Student: The target is prefoldin subunit 1 from Coccomyxa, or possibly one domain of it. Its sequence is MEDREKQTFVELKNKMVNQSMQLKSMQQQVAVLARQGRRSALTVEELKGFPEDAKTYRTIGKAYFLAPRNEIISGLEQSQQSMVSNINDLNAKRAAVENSLKGVESELRELLTSSPALAQQLAAQEA

The starting binder is a nanobody, numbered sequentially like the target: QVQLAESGGGLVQAGGSLRLSCAASGRTSGILIQGWFRQAPGKERDFVAGINVFNGNTYYADSVKGRFTITRDNYKNTLYLQMDSLKPEDTAVYYCKGFLLDSDERSLPYVWGQGTLVTVSS

In silico complex, binder last:
């Protein structure tokens, strides 16, 4: 009985650690996309300040090609819409993982409340 | 991060009483279990008493049952150990310990205070 409750505790702790690592990864992905989106928005704003006939270049792979200003702006705006959609999807997934993590925390506290022997063992354990 | 600081140690005669305090500071909302340990000179560190912070359940080593009382003030984040009917064998450095809900570590996340000396003279 005591070993089963200890195994359940370890399983819940491992799930909590794994979900926290998943949250950190998603947070990093959102930060990268948000920075890219902000850079694209600033680039579009600068390009709109240039004359419509200004020479501008588009990257394709590692090459640069002359392209109309409006074509570059449209491409950047489409890319920005895709990044916003990806950020929204990641934020929804983050919210789901955050709710699951709160549930795991609640299960840990309930386990310690319902298992005085486990709680005493953890209190008495040095490491 | 959580820091624990013990106080209240000192010299007391056998049969006397002392009250130890352990103030917790920092991100204390993650503390699940707290306890007291003691280490006599040349001995291993021994469990004294513990408390479940959430529901208040308490646990005692057999050697201190009926003489020591562990309590916690959750508003002050302060753990107490009331030690009555002290004996010379209770002489030790007393340490406060906390078990935390911390998702950043794979190991069990314990935090220790620096200890407070209790000397019981005969």
């Amino acid at each position: 009985m005591e070993d089963r409750e200890k195994q359940t505790f370890v399983e819940l702790k491992n799930k909590m650690v794994n979900q926290s690592m998943q949250l950190k990864s998603m947070q990093q992905q959102v930060a990268v996309l948000a920075r890219q989106g902000r850079r694209s928005a600033l680039t579009v704003e600068e390009l709109k300040g240039f004359p419509e006939d200004a020479k501008t270049y588009r990257t394709i792979g590692k090459a640069y090609f002359l392209a109309p200003r409006n074509e570059i702006i449209s491409g950047l705006e489409q890319s920005q819409q895709s990044m916003v959609s990806n950020i929204n999807d990641l934020n929804a997934k983050r919210a789901a993982v955050e709710n699951s993590l709160k549930g795991v925390e609640s299960e840990l506290r309930e386990l310690l409340t319902s298992s005085p022997a486990l709680a005493q063992q953890l209190a008495a354990q040095e490491a | 991060q959580v820091q624990l600081a013990e106080s209240g140690g000192g010299l007391v005669q056998a049969g006397g009483s002392l009250r130890l305090s352990c103030a917790a500071s920092g991100r204390t909302s993650g503390i699940l279990i707290q306890g007291w340990f003691r280490q006599a000179p040349g001995k291993e560190r021994d469990f004294v008493a513990g408390i479940n912070v959430f529901n208040g359940n308490t646990y005692y080593a057999d050697s201190v049952k009926g003489r020591f009382t562990i309590t916690r003030d959750n508003y002050k984040n302060t753990l107490y150990l009331q030690m009555d009917s002290l004996k010379p064998e209770d002489t030790a450095v007393y340490y406060c310990k906390g078990f935390l809900l911390d998702s950043d570590e794979r190991s069990l996340p314990y935090v220790w205070g620096q200890g407070t000396l209790v000397t019981v003279s005969s």

Where is the site?

Tutor: On helices near both ends of the target chain, and on its tail. All structures and outcomes here are predictions from a model, not measurements. Each step alters the template, the best design so far.

Student: Can a variant with glutamate in place of the binder's Asp104, in CDR3, out-bind the starting design?

Tutor: Yes, it is predicted to, and becomes the template. The start has no reliable placement, whereas this variant does. Glu104 makes no lasting contact, though, so contacts don't explain the gain.

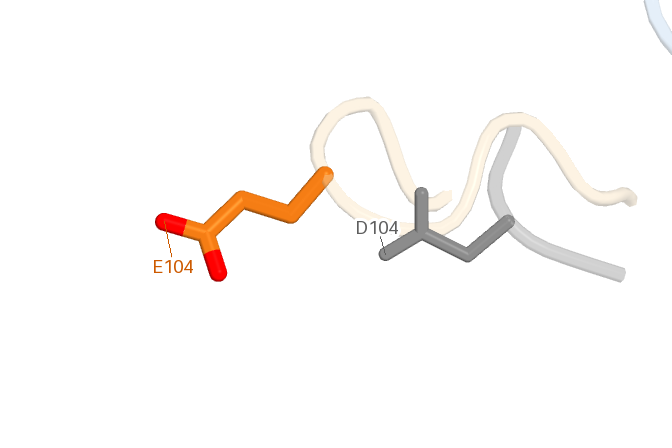
Glutamate in place of Asp104, with no target residue close enough to draw; close-ups show old side chains gray, new ones orange and target residues blue. Only one of the repeated predictions is pictured each time, with dashes for its possible hydrogen bonds; the text follows the consensus of the predictions, so the two can differ.

Student: Is binding better with phenylalanine in place of the binder's Leu101, also in CDR3, or not?

Tutor: Better, by prediction, and it carries forward. Leucine rests against target Met16 and Glu105; phenylalanine also reaches target Leu108, which binder Leu32 lets go. The larger ring probably covers this hydrophobic patch more fully.

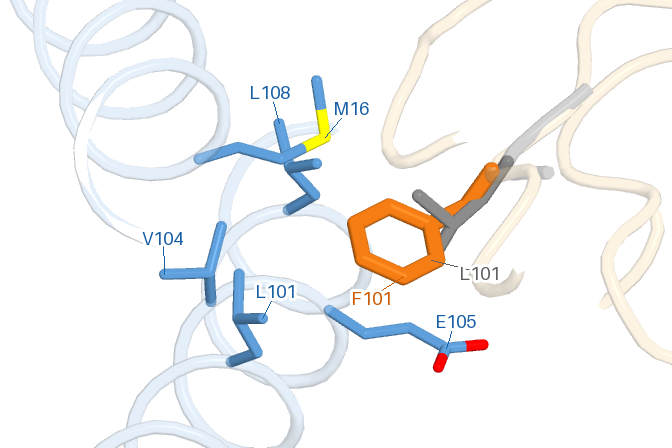
Phenylalanine in place of Leu101, beside target Met16, Glu105 and Leu108.

Student: Suppose someone swaps in valine in place of that Phe101. Is that an upgrade?

Tutor: No, a large predicted downgrade. Valine keeps target Met16 and Glu105 but loses Leu108. It is hydrophobic, but apparently too short.

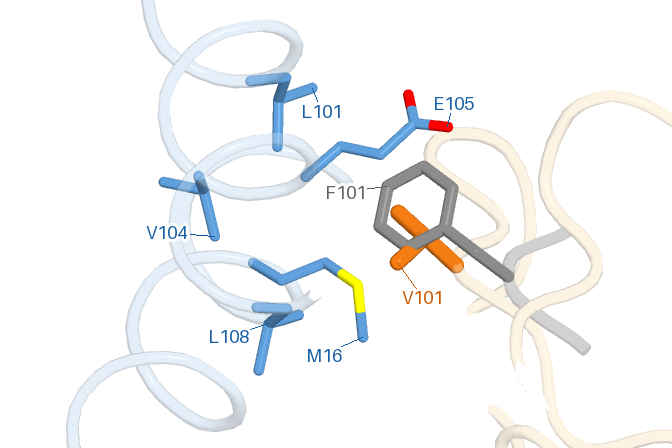
Valine in place of Phe101, near target Met16, Glu105 and Leu108.

Student: I'm tempted to skip arginine in place of the binder's Gly30, in CDR1. Would I miss a better binder?

Tutor: No, predicted binding is about the same, so glycine stays. Neither residue holds a target contact. Elsewhere, binder Ser103 gains a backbone hydrogen bond to target Ser20, but binder Arg106 nears the like-charged target Lys24; such shifts may cancel.

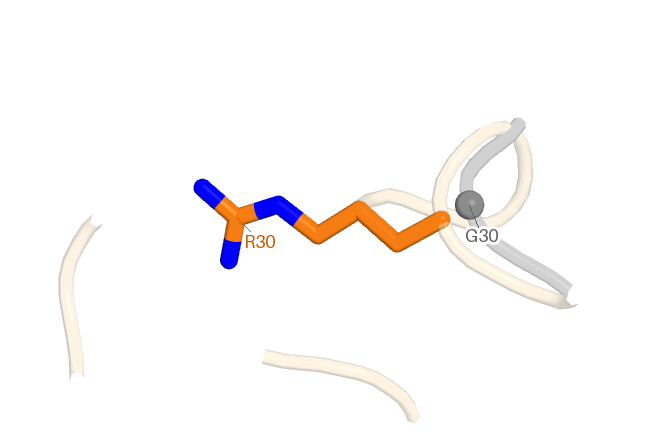
Arginine in place of Gly30, with no target residue close enough to draw.

Student: Does the binder stick better with lysine in place of Ser29 and tryptophan in place of Ile33, in CDR1, plus asparagine in place of CDR2's Tyr59?

Tutor: No, computed binding is far worse, with no dependable pose. In the template, Ser29 grazes target Glu105, Ile33 nestles against target Leu112, Ala119 and Ala123, and Tyr59 covers target Ala119 and Gln120. Tryptophan may crowd the interface, but no replacement is isolated.

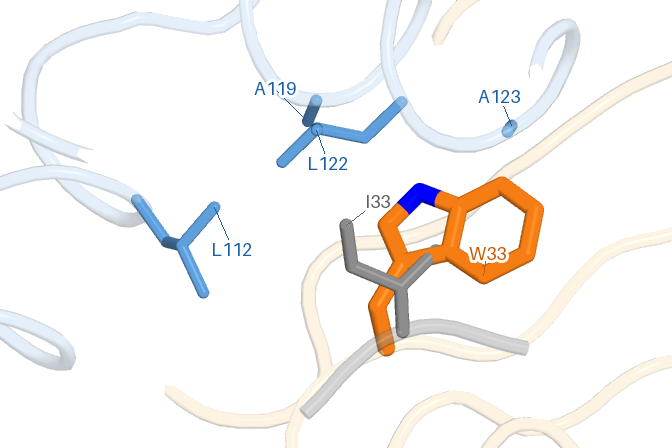
Tryptophan in place of Ile33, near target Leu112, Ala119 and Ala123.

Student: Can glutamine in place of the binder's Gly50, in CDR2, beat the template?

Tutor: No, it falls far short in the prediction, and the placement becomes uncertain. Glycine just brushes target Ala123, so there may be little room for a side chain.

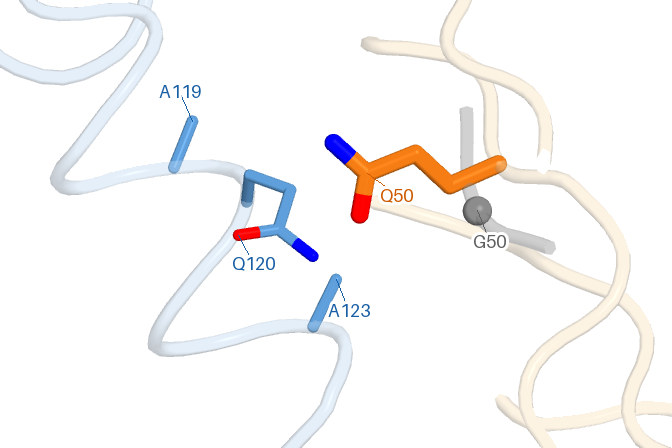
Glutamine in place of Gly50, near target Ala119, Gln120 and Ala123.

Student: Is binding better with glutamate in place of the binder's Tyr59, leucine in place of Phe101 and leucine in place of CDR3's Tyr110, or not?

Tutor: Not. It's predicted to be much worse, without a trustworthy pose. These replacements strip aromatic rings from separate patches, including Tyr110's seat on target Ala127. An earlier design holds a pose with Leu101, so the other replacements probably contribute.

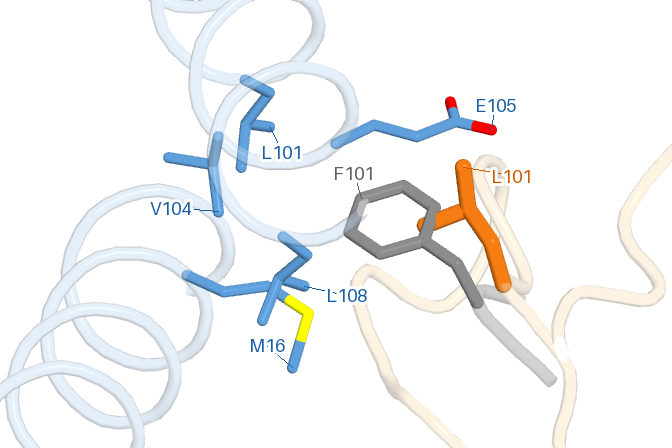
Leucine in place of Phe101, near target Met16, Glu105 and Leu108.

Student: Suppose the only replacement is phenylalanine in place of the binder's Ile33. An upgrade?

Tutor: No, a steep modelled downgrade, leaving no clear pose. The space among target Leu112, Ala119 and Ala123 seems to fit a branched aliphatic chain but not a ring, consistent with the tryptophan variant.

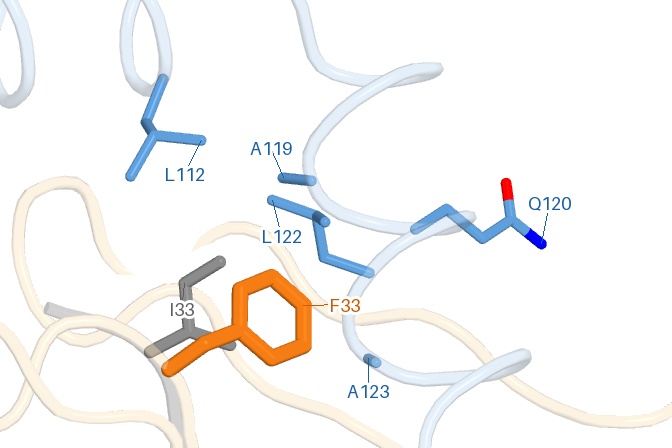
Phenylalanine in place of Ile33, near target Leu112, Ala119 and Ala123.

Student: If I drop tyrosine in place of the binder's Ser29 from my panel, do I miss a better binder?

Tutor: No, it is expected to bind about equally, so serine stays. A faint touch on target Glu105 gives way to a backbone hydrogen bond with target Arg109. Binder Leu32 regains target Leu108, while binder Phe101 trades it for target Leu101. That looks like rearrangement without net benefit.

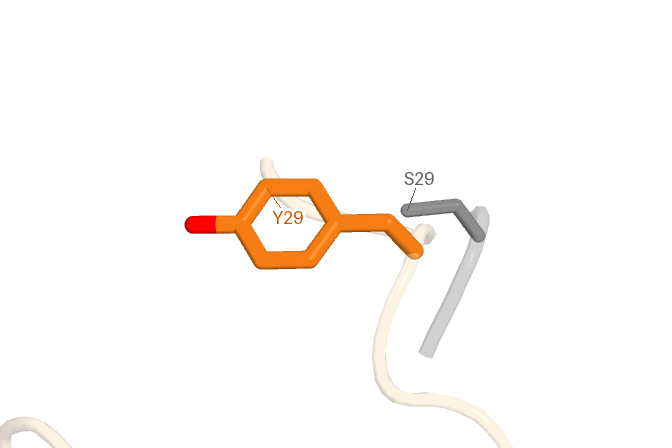
Tyrosine in place of Ser29, with no target residue close enough to draw.

Student: Does the binder hold better with histidine in place of Tyr59, serine in place of Phe101 and methionine in place of Tyr110?

Tutor: No, predicted binding drops sharply, and no pose is convincing. Small, polar serine seems ill suited to target Met16 and Leu108, but both tyrosines' packing is also at stake, so the cause can't be assigned.

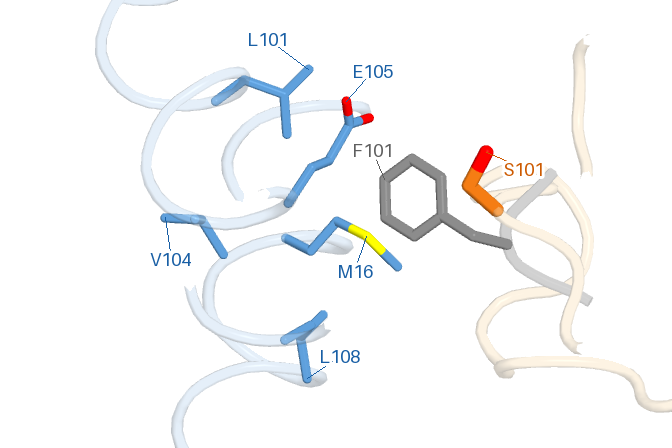
Serine in place of Phe101, near target Met16, Glu105 and Leu108.

Student: Can glutamate in place of the binder's Phe101, alone, out-bind the template?

Tutor: No, it is predicted to fall far short, with no settled placement. Where the ring sits, it would put a negative charge beside target Glu105 and hydrophobic Met16 and Leu108, plausibly costing both repulsion and lost hydration.

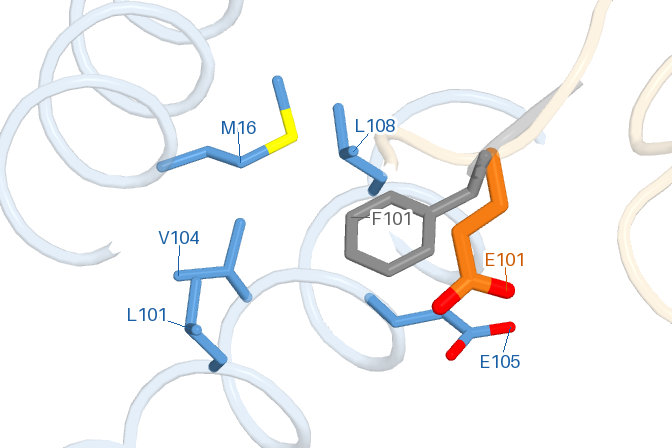
Glutamate in place of Phe101, near target Met16, Glu105 and Leu108.

Student: Take serine in place of the binder's Asn55, in CDR2, with proline in place of Lys97, leucine in place of Phe99 and threonine in place of Tyr110, in CDR3. Better, or not?

Tutor: Not. It's modelled as worse, and docks differently. In the template, Asn55 meets target Thr113, Lys97 hydrogen-bonds to the backbone of target Leu122, Ala123 and Gln125, and Phe99 lies against target Phe9 and Leu122. Now the new CDR3 residues gather on target Phe65, while Ser55 skims target Glu71 and Gln78. Proline cannot donate lysine's hydrogen bonds, which may contribute.

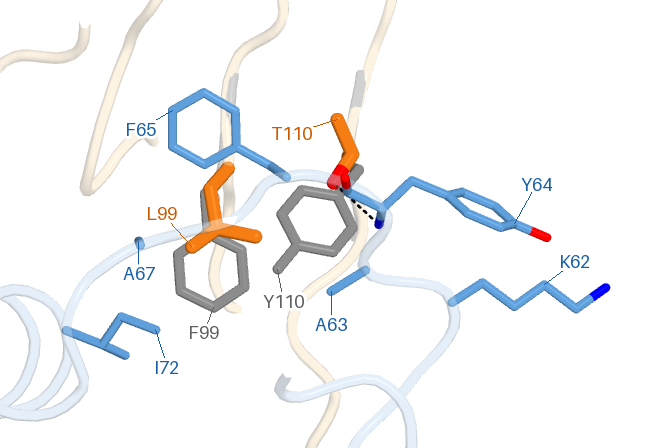
Threonine in place of Tyr110 and leucine in place of Phe99, near target Phe65 and Ile72.

Student: Suppose we put leucine in place of the binder's Ile31 in CDR1, serine in place of Asn55 and alanine in place of Pro109 in CDR3. An upgrade?

Tutor: Yes, a predicted upgrade, and the new template. Binder positions 31 and 109 have no stable contact before or after, and Ser55 still meets target Thr113. Binder Leu32 gains target Arg109, and binder Arg106 gains a backbone hydrogen bond to target Ser20. Yet binder Arg45 loses its salt bridge to target Glu126, and Lys97 loses some hydrogen bonds. The contacts offer no clear explanation.

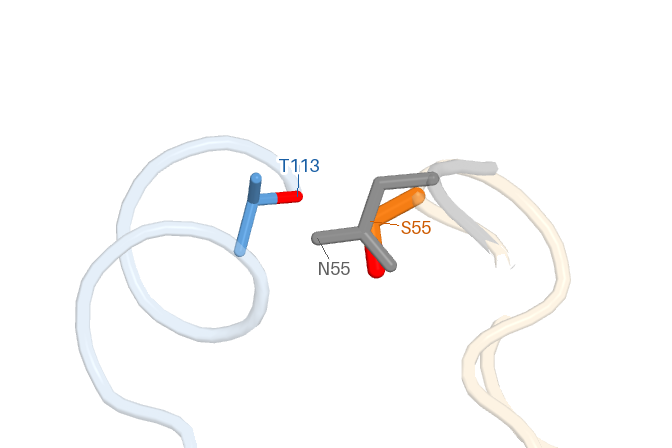
Serine in place of Asn55, beside target Thr113.

Student: I'm tempted to skip arginine in place of Gly30 on this template. Would I miss an improvement?

Tutor: No, computed binding is about level, so it isn't kept. Glycine only grazes target Arg109. Arginine forms a salt bridge with target Glu105 but sits near Arg109's positive charge, so attraction and repulsion may offset each other.

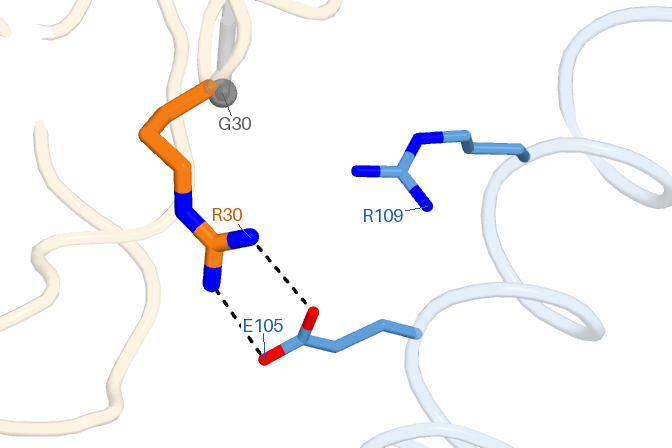
Arginine in place of Gly30, near target Glu105 and Arg109.

Student: Does the binder stick better with arginine in place of Gly30, leucine in place of CDR2's Phe54, asparagine in place of Ser55 and glutamine in place of CDR3's Ser107?

Tutor: Yes, predicted binding improves, and all carry forward. Arg30 has the same mixed neighbours. Phe54 hardly reaches target Thr113, whereas Leu54 leans on target Arg109. Asn55 hydrogen-bonds to Thr113's backbone, where serine only packs. Gln107 lightly touches target Val17 and Ser20 as well as serine's partner, Met16. Since Arg30 alone ties, the others probably matter, though none is isolated.

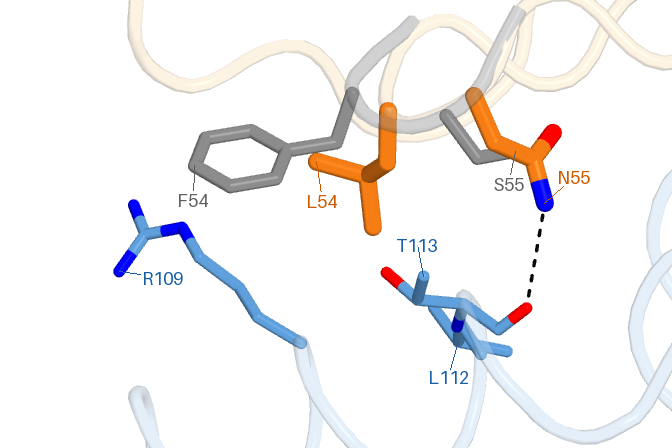
Leucine in place of Phe54 and asparagine in place of Ser55, near target Arg109, Leu112 and Thr113.

Student: Can a binder with arginine in place of CDR1's Leu32, proline in place of Gly50, arginine in place of CDR3's Leu108 and leucine in place of Tyr110 beat the template?

Tutor: No, it falls far short by prediction, with no reliable pose. Binder Leu32 lies against target Arg109 and Leu112, and binder Leu108 against target Phe9 and Lys13, so each arginine would face a positive charge. Proline may distort the tight spot by target Ala123, and leucine cannot make Tyr110's hydrogen bond to target Gln125. Any could contribute.

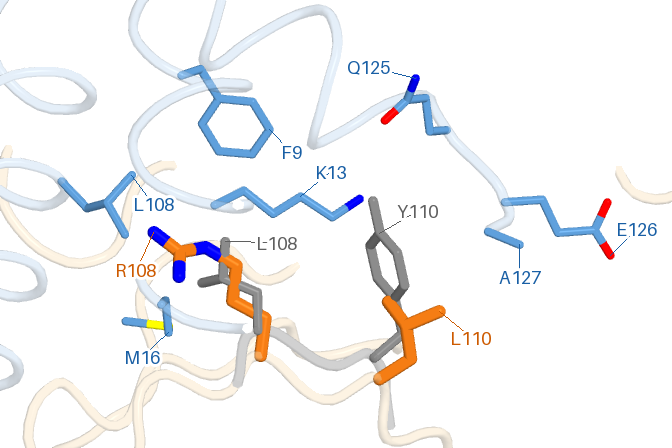
Arginine in place of Leu108 and leucine in place of Tyr110, near target Phe9, Lys13, Gln125 and Ala127.

Student: Which design is best overall?

Tutor: The template with Arg30, Leu31, Leu54, Phe101, Glu104, Gln107 and Ala109, and position 55 back at asparagine. It has a confident interface and is predicted to bind far better than the start: QVQLAESGGGLVQAGGSLRLSCAASGRTSRLLIQGWFRQAPGKERDFVAGINVLNGNTYYADSVKGRFTITRDNYKNTLYLQMDSLKPEDTAVYYCKGFLFDSEERQLAYVWGQGTLVTVSS

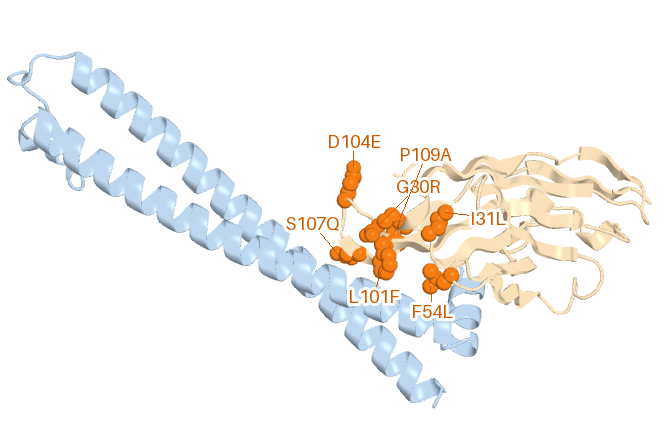
The final complex, with the target pale blue, the binder pale orange and side chains differing from the start as orange spheres.

Student: So what does this target want from a binder?

Tutor: The predictions favor hydrophobic cover for its helices. Single replacements give the firmest lessons: phenylalanine at binder position 101 against target Met16 and Leu108, isoleucine rather than a ring at 33 by target Ala119 and Ala123, and glycine at 50.

Less directly, they support keeping binder Leu32, Leu54, Tyr59, Phe99 and Leu108 for packing, with Asn55, Lys97 and Tyr110 donating hydrogen bonds. At the edges, binder Arg45, Glu105 and Arg106 pair with target Glu126, Lys24 and Glu98, respectively.

They disfavor short or acidic residues at binder position 101, bulk at 33 or 50, and replacing several contacting aromatics together. An added salt bridge flanked by a like charge brings no predicted gain by itself.